Designing a minibinder against archaeal SRP19

The target is the archaeal signal recognition particle 19 kDa protein, SRP19, an RNA-binding part of the machinery that directs new proteins to the membrane.

Its sequence is: MKDYDHNIIWLDYFNKTLSRKKGRRLPKDKCVFDPSLNELIESSKAAGLQPTETDDQARYPRRSYVRSGYIILEKKSSKTKILNKISEKLVAKRAKQSK

The binding site is mostly loops, rich in arginine and lysine, with a patch of aromatic side chains and a proline alongside.

The starting binder is a helical protein of 85 residues: SEEEEDRNPRLSRAYDVYHDVLEDLAMRYPHEPYGRFFERADREIDAFVRRVKNLSDEEADRRLRRLLLRLFREEIRRLRRESGQ

Computed backbone of the complex, before any changes:
Amino acid sequence: MKDYDHNIIWLDYFNKTLSRKKGRRLPKDKCVFDPSLNELIESSKAAGLQPTETDDQARYPRRSYVRSGYIILEKKSSKTKILNKISEKLVAKRAKQSK
Amino acid sequence: SEEEEDRNPRLSRAYDVYHDVLEDLAMRYPHEPYGRFFERADREIDAFVRRVKNLSDEEADRRLRRLLLRLFREEIRRLRRESGQ
Repeated sequence: MKDYDHNIIWLDYFNKTLSRKKGRRLPKDKCVFDPSLNELIESSKAAGLQPTETDDQARYPRRSYVRSGYIILEKKSSKTKILNKISEKLVAKRAKQSK
Repeated sequence: SEEEEDRNPRLSRAYDVYHDVLEDLAMRYPHEPYGRFFERADREIDAFVRRVKNLSDEEADRRLRRLLLRLFREEIRRLRRESGQ
């Protein structure tokens, strides 16, 4: 499916509690347990990627009983590259909190 | 298993295609019920990955997208028949 001029980045992509089948998009060591949308927003900004829209009420299709939400970014590079950049910041932030 | 999902490149790629399709369907049909679609898709993705060993990644992606869209349409038709339409 073609993503027009934007990347939609769902919070669930980074959730270590989910299988890939349920929506996780990165290996578990690049994810965190139960991230918040605010953490996703801040990690995106730390990676140099300013969200143009956010929606904290949106429900991922496989998990329609939960409002996990998403952010929208301009399509400046591949989705995979964007996800890895955000993941680095998210994991690093959580690692500092556990110390 | 979840570890198999992460270690098998063909399976990982298949799940990426699956979620791209799901996200597109949710945008186009925001109120459509999914019925048994998720359950059926789960089984068909595993079977698909086992069947398509000699295809390029791009051709496998195209075939999987077609399969998933067919499953979705079939489920919608089934649900409409059950409603007495």

Each mutant is compared with its parent, the best design up to that point, and all mutations are in the binder. Every structure and binding outcome here is a computed prediction, and none is measured in an experiment.

What is the expected binding outcome of Y34L with A41Y? Probably improved binding. In a binder loop, Tyr34 has no lasting contact with the target, whereas Leu34 just grazes the target's Pro61. Position 41, in the third helix, stays out of contact, but nearby Asp42 gains a salt bridge to the target's Lys21 and Asp46 settles against that lysine. The binder's His19 also adds a hydrogen bond to the target's backbone at Gly23. The benefit may be indirect, and neither mutation can claim it alone. Both are carried forward.

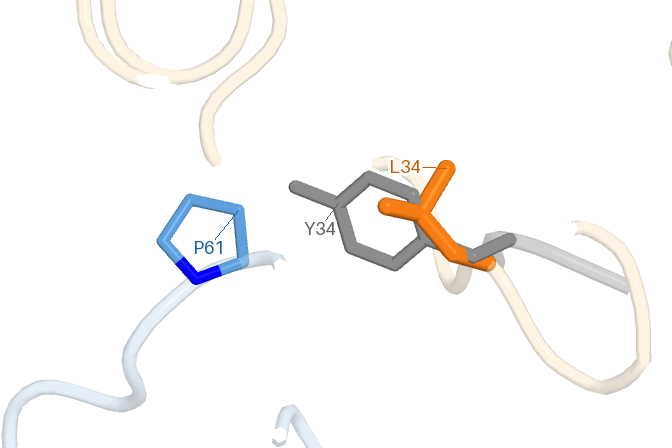
Y34L beside the target's Pro61, with the old binder laid onto the new pose, the old side chain in gray, the new one in orange and the target residue in blue. Dashes in these pictures mark polar contacts in a single prediction; some don't hold up in repeat predictions, and the text doesn't count them.

Is complex formation favoured or disfavoured by D6E with R80E? Neither, according to the prediction. In the binder's first helix, Asp6 forms salt bridges with the target's Arg20 and Arg24, while the longer Glu6 keeps only the one to Arg24. The binder's Ser12 also loses a hydrogen bond to Arg20, and position 80, in the fourth helix, makes no stable contact either way. The lost interactions appear dispensable here, and the parent stays.

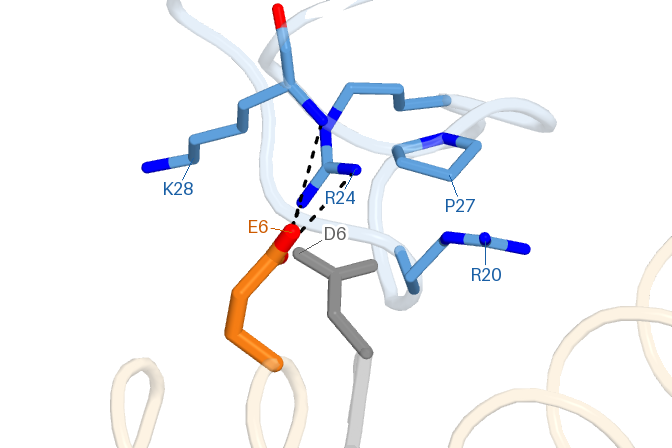
D6E among the target's Arg20, Arg24, Pro27 and Lys28.

Does the E23L mutant hold on to the target more tightly? Seemingly not; its predicted grip loosens. Glu23, in the binder's second helix, hydrogen bonds to the target's Tyr13 and Tyr60 and pairs with its Arg25. Leucine still lies against both tyrosines and reaches the target's Trp10 and Pro61, but it has no charge and its side chain cannot accept hydrogen bonds. The added nonpolar contact apparently fails to repay that loss, so Glu23 is retained.

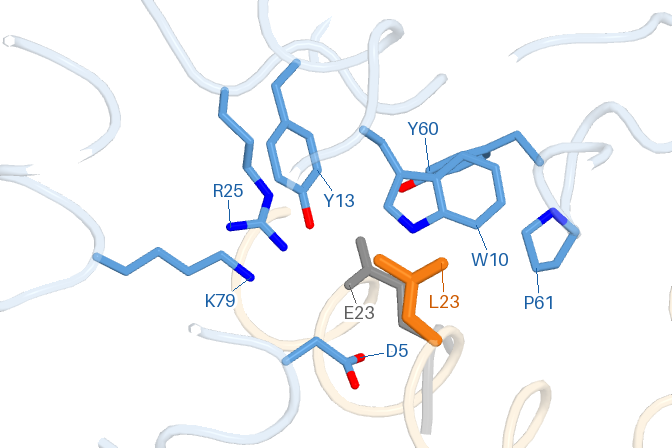
E23L with the target's Trp10, Tyr13, Arg25, Tyr60, Pro61 and Lys79.

Does E5T favour or disfavour binding? It is predicted to do neither. Glu5, in the binder's first helix, rests against the target's Arg20 and hydrogen bonds to its backbone. Threonine keeps the contact without the bond, and the binder's Tyr15 slips off Arg20. That hydrogen bond seems to contribute little, and the parent is unchanged.

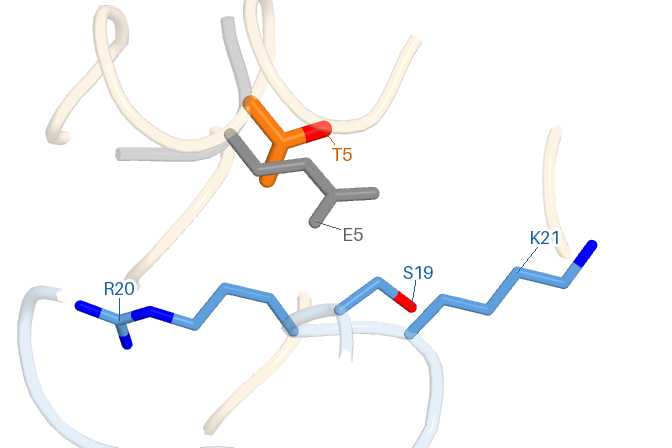
E5T next to the target's Ser19, Arg20 and Lys21.

How would D6Q with H19V change the binder's engagement with the target? It weakens the modelled engagement. From the binder's second helix, His19 hydrogen bonds to the target's Tyr60 and to its backbone at Arg20, Lys21 and Gly23. Valine, short and nonpolar, merely brushes the target's Arg25 and Tyr60. Meanwhile, neutral Gln6 gives up the salt bridges of Asp6, and the binder's Glu2 and Glu5 lose some of their contacts. Losing the histidine's network is a plausible cause, but the two mutations cannot be separated. Neither is kept.

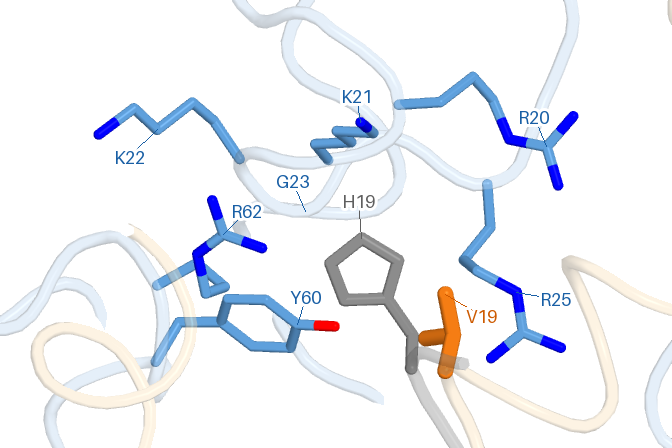
H19V with the target's Arg20, Lys21, Gly23, Arg25 and Tyr60.

Would D16N with F48E leave the mutant binding any differently from the parent? Yes, it is predicted to bind more strongly. Asp16, in the binder's second helix, forms a salt bridge with the target's Arg20, whereas Asn16 only skims Arg20 and Arg25. The binder's Ser12 loses its hydrogen bond to Arg20 too, and position 48, in the third helix, has no lasting target contact before or after. These contacts do not explain the gain. Both mutations pass into the new parent.

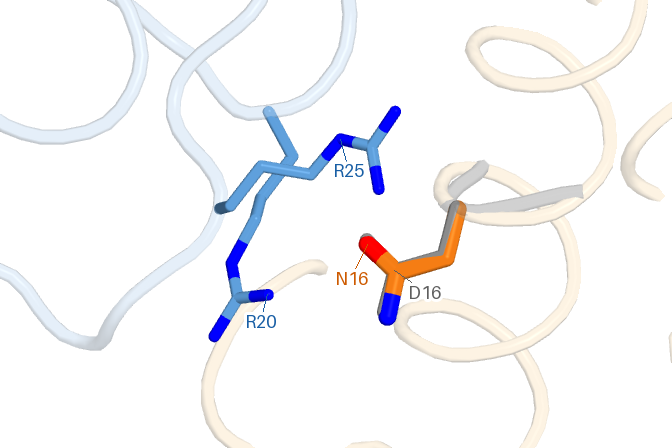
D16N near the target's Arg20 and Arg25.

What binding outcome should we expect from E32L? Probably an improvement. Neither glutamate nor leucine at this loop position is in regular contact with the target. Elsewhere, however, the binder's Leu34 now sits against the target's Pro61 and Ser64, and its Glu2 against the target's Lys28. Leu32 may help by changing how the loop lies, so that a neighbour fits better. This mutant becomes the parent.

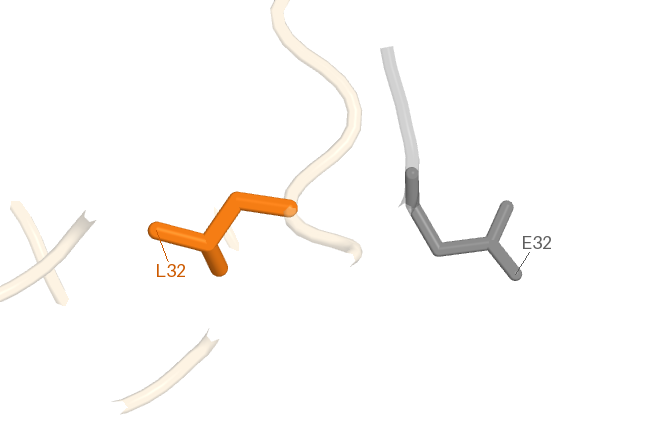
E32L, with the old binder laid onto the new pose and no target residue close enough to be drawn.

Is complex formation favoured or disfavoured by S12Q with E23Y? Strongly disfavoured, in the prediction. In the binder's second helix, Gln12 makes fuller contact with the target's Arg20 than serine does. Tyr23 leans on the target's Trp10, but loses the glutamate's hydrogen bonds to Tyr13 and Tyr60 and its salt bridges to Arg25 and Lys79. Given E23L, the missing carboxylate is the likelier cause, although Gln12 is never tested alone. The parent stands.

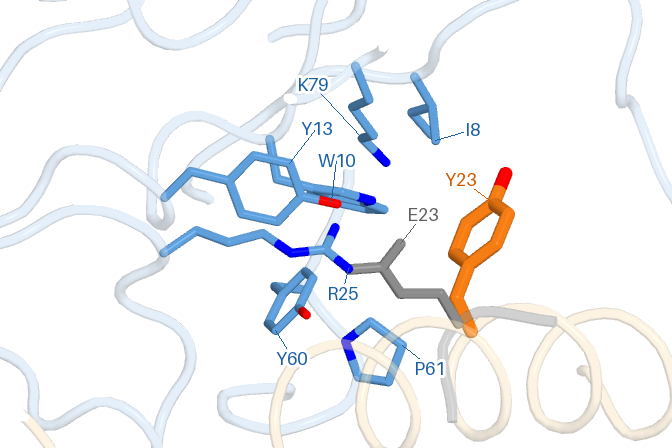
E23Y among the target's Trp10, Tyr13, Arg25, Tyr60 and Lys79.

Does the mutant with E5D and D42G hold the target more tightly? Seemingly not; its computed grip stays similar. Asp5 preserves both the contact and the backbone hydrogen bond with the target's Arg20. Gly42, in the binder's third helix, has no side chain to maintain the salt bridges to the target's Lys21 and Arg62. Surface salt bridges often yield little because water competes for the charges, which may be why the loss is tolerated. Neither mutation is adopted.

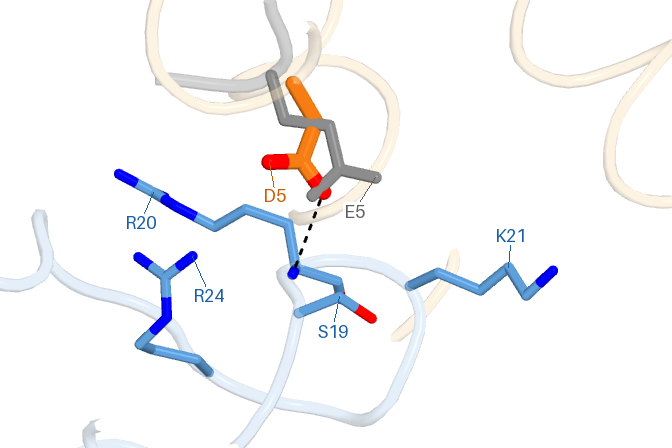
E5D alongside the target's Ser19, Arg20, Lys21 and Arg24.

Does Y15P with M27Y favour or disfavour binding? It is predicted to disfavour binding severely. Both positions are in the binder's second helix, where Tyr15 lies against the target's Arg20 and Lys21 and Met27 has no persistent target contact. The mutant cannot be placed reliably on the target, so its contacts are unknown. Proline lacks the backbone amide hydrogen that a helix relies on, making distortion by Pro15 a reasonable guess, though Tyr27 may contribute. Both are discarded.

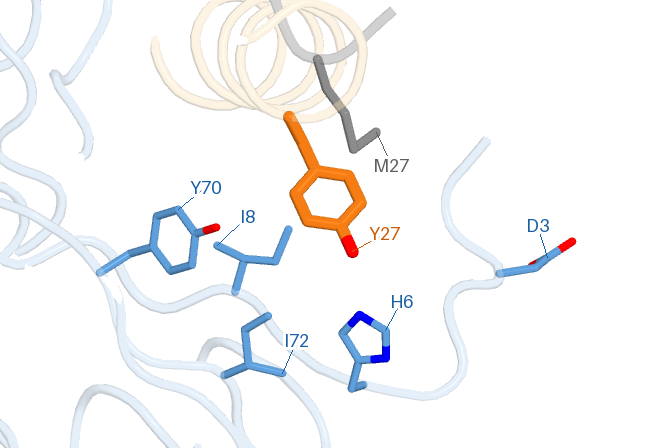
M27Y with the target's Asp3, His6, Ile8, Tyr70 and Ile72.

How would E23M with G35S change engagement with the target? It greatly weakens the predicted engagement. Met23 touches the target's Trp10, Tyr60 and Pro61 but makes none of the glutamate's polar interactions. In the binder's loop, Ser35 grazes the target's Ser64 just as glycine does, although Leu34 leaves that serine and the binder's Asp46 parts from the target's Lys21. Ser35 may share the blame, but once again an uncharged residue at position 23 accompanies a decline. The parent is retained.

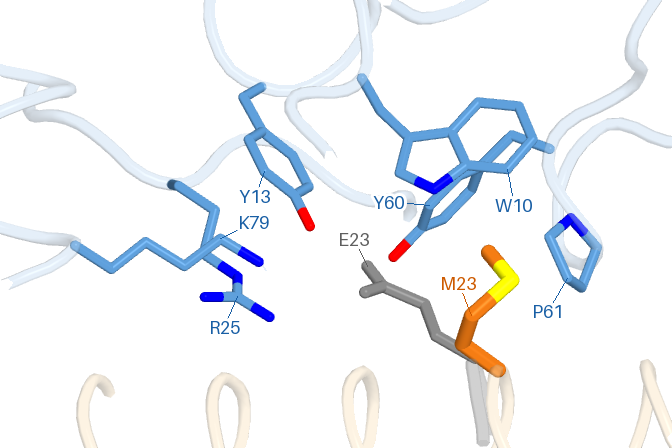
E23M facing the target's Trp10, Tyr13, Arg25, Tyr60, Pro61 and Lys79.

Would Y15F with F38R make the mutant bind differently from the parent? Yes, it is expected to bind far more weakly. Phe15 keeps the tyrosine's contacts. In the binder's third helix, Phe38 covers the target's Pro61 and Arg62, whereas Arg38 turns to the target's Lys22 and hydrogen bonds to the backbone of Lys21. The binder shifts, and its His19 loses hold of the target's Tyr60. A positive charge probably suits this basic surface less than a flat nonpolar ring does, though the effect is not isolated. Neither mutation is kept.

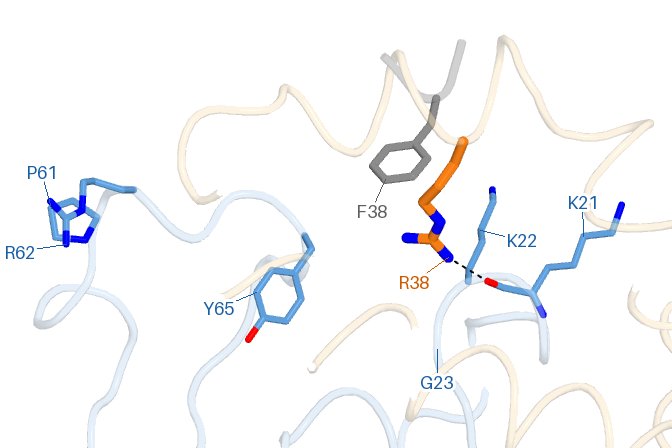
F38R near the target's Lys21, Lys22, Pro61 and Arg62.

What is the expected outcome of D24R with F38Q? Probably much diminished binding. Position 24, in the binder's second helix, has no lasting target contact with either side chain. Gln38 abandons the target's Pro61 and Arg62 for a hydrogen bond to its Lys21 backbone. Again the binder moves, and its His19 separates from the target's Tyr60. Glutamine is neutral, so the loss of the ring explains both position 38 mutants better than charge alone, with the caution that each carries a second mutation. The parent stays.

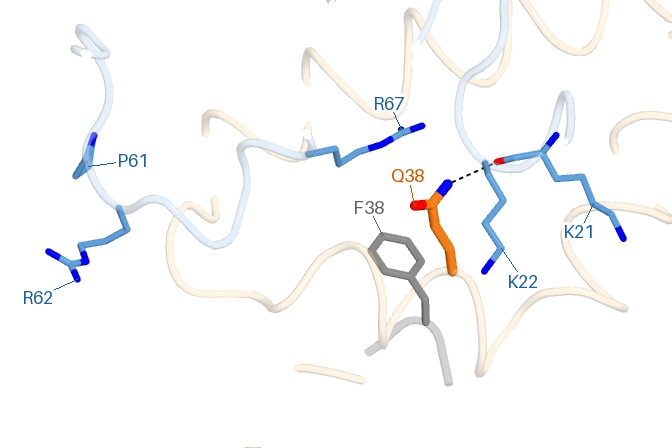
F38Q with the target's Lys21, Lys22, Pro61, Arg62 and Arg67.

Is complex formation favoured or disfavoured by D6E alone? Neither; predicted formation is essentially unaffected. Glu6 again keeps the salt bridge to the target's Arg24 and drops the one to Arg20. This time it also reaches the target's Lys28 and hydrogen bonds to its backbone. Either acid appears to serve here, and Asp6 remains.

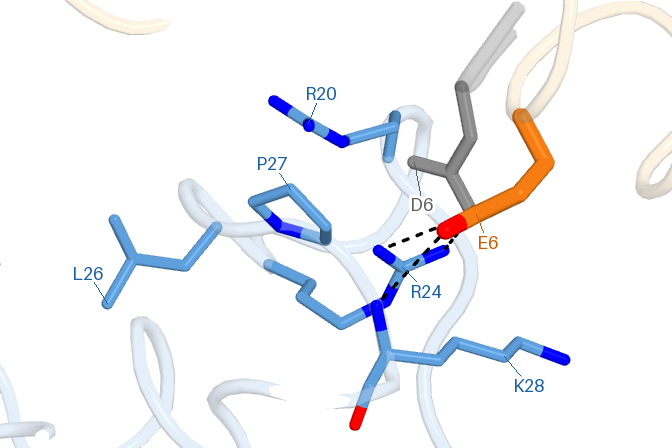
D6E beside the target's Arg20, Arg24, Leu26, Pro27 and Lys28.

Does the L34Y mutant hold on more tightly? Seemingly not; its modelled grip stays similar. The restored tyrosine touches the target's Pro61 but not Ser64, which instead hydrogen bonds to the backbone of the binder's Gly35. Among other exchanges, the binder's Tyr18 gains a hydrogen bond to the target's Arg62 while its Asp46 loses a salt bridge. Leu34 stays, though this result suggests that the first mutant's gain need not come from leucine itself.

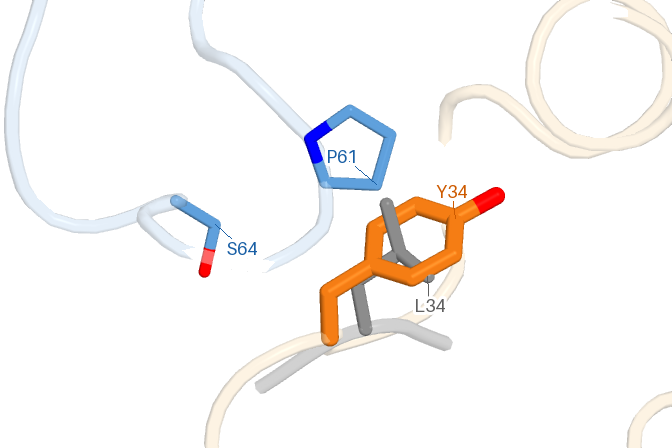
L34Y next to the target's Pro61 and Ser64.

Does L34T with S83A favour or disfavour binding? In the prediction, it does neither. Thr34 trades leucine's contacts with the target's Pro61 and Ser64 for a hydrogen bond to Ser64. Position 83, in the binder's fourth helix, stays off the interface. The loop position seems to accept quite different side chains, and the parent is kept.

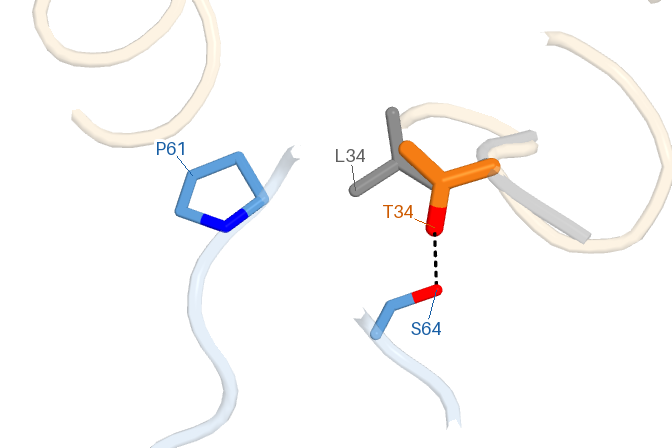
L34T with the target's Pro61 and Ser64.

The best design overall carries D16N, E32L, Y34L, A41Y and F48E. It is predicted to bind far better than the starting design, and its interface is modelled with confidence.

Its sequence is: SEEEEDRNPRLSRAYNVYHDVLEDLAMRYPHLPLGRFFERYDREIDAEVRRVKNLSDEEADRRLRRLLLRLFREEIRRLRRESGQ

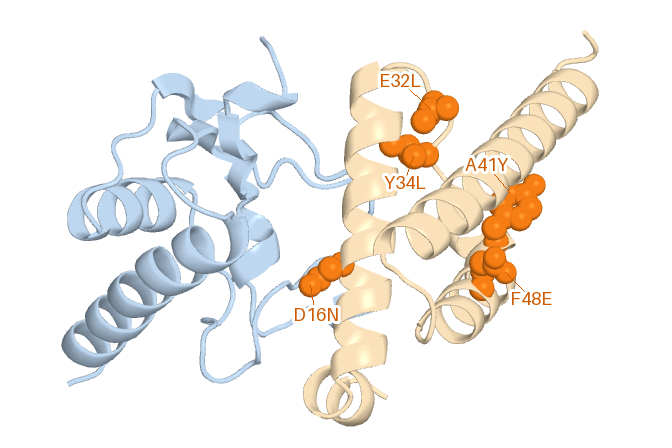
The whole final complex, with the target in pale blue, the binder in pale orange and the side chains that differ from the start as orange spheres.

The predictions favour a binder built around positions 19, 23 and 38. Position 23 has the clearest preference, for a glutamate that hydrogen bonds to the target's Tyr13 and Tyr60 and pairs with its Arg25 and Lys79. Position 19 appears to suit a histidine that bonds to the target's backbone and Tyr60, and position 38 a phenylalanine over the target's Pro61 and Arg62, though both inferences rest on double mutants. The binder's Leu22, Ala26 and Leu34 also gather around the target's Pro61, while its Tyr15 lies along the target's Arg20 and Lys21.

Around this centre, acidic side chains complement the basic target, but binder positions 5, 6 and 42 tolerate some change, as does 34. The favoured design also has Asn16, Leu32, Tyr41 and Glu48, which make little or no direct contact, and of these only Leu32 is shown to help by itself. The predictions argue against trading the polar interactions at 19 or 23 for nonpolar contact, replacing the ring at 38 with a polar side chain, or putting proline within the second helix.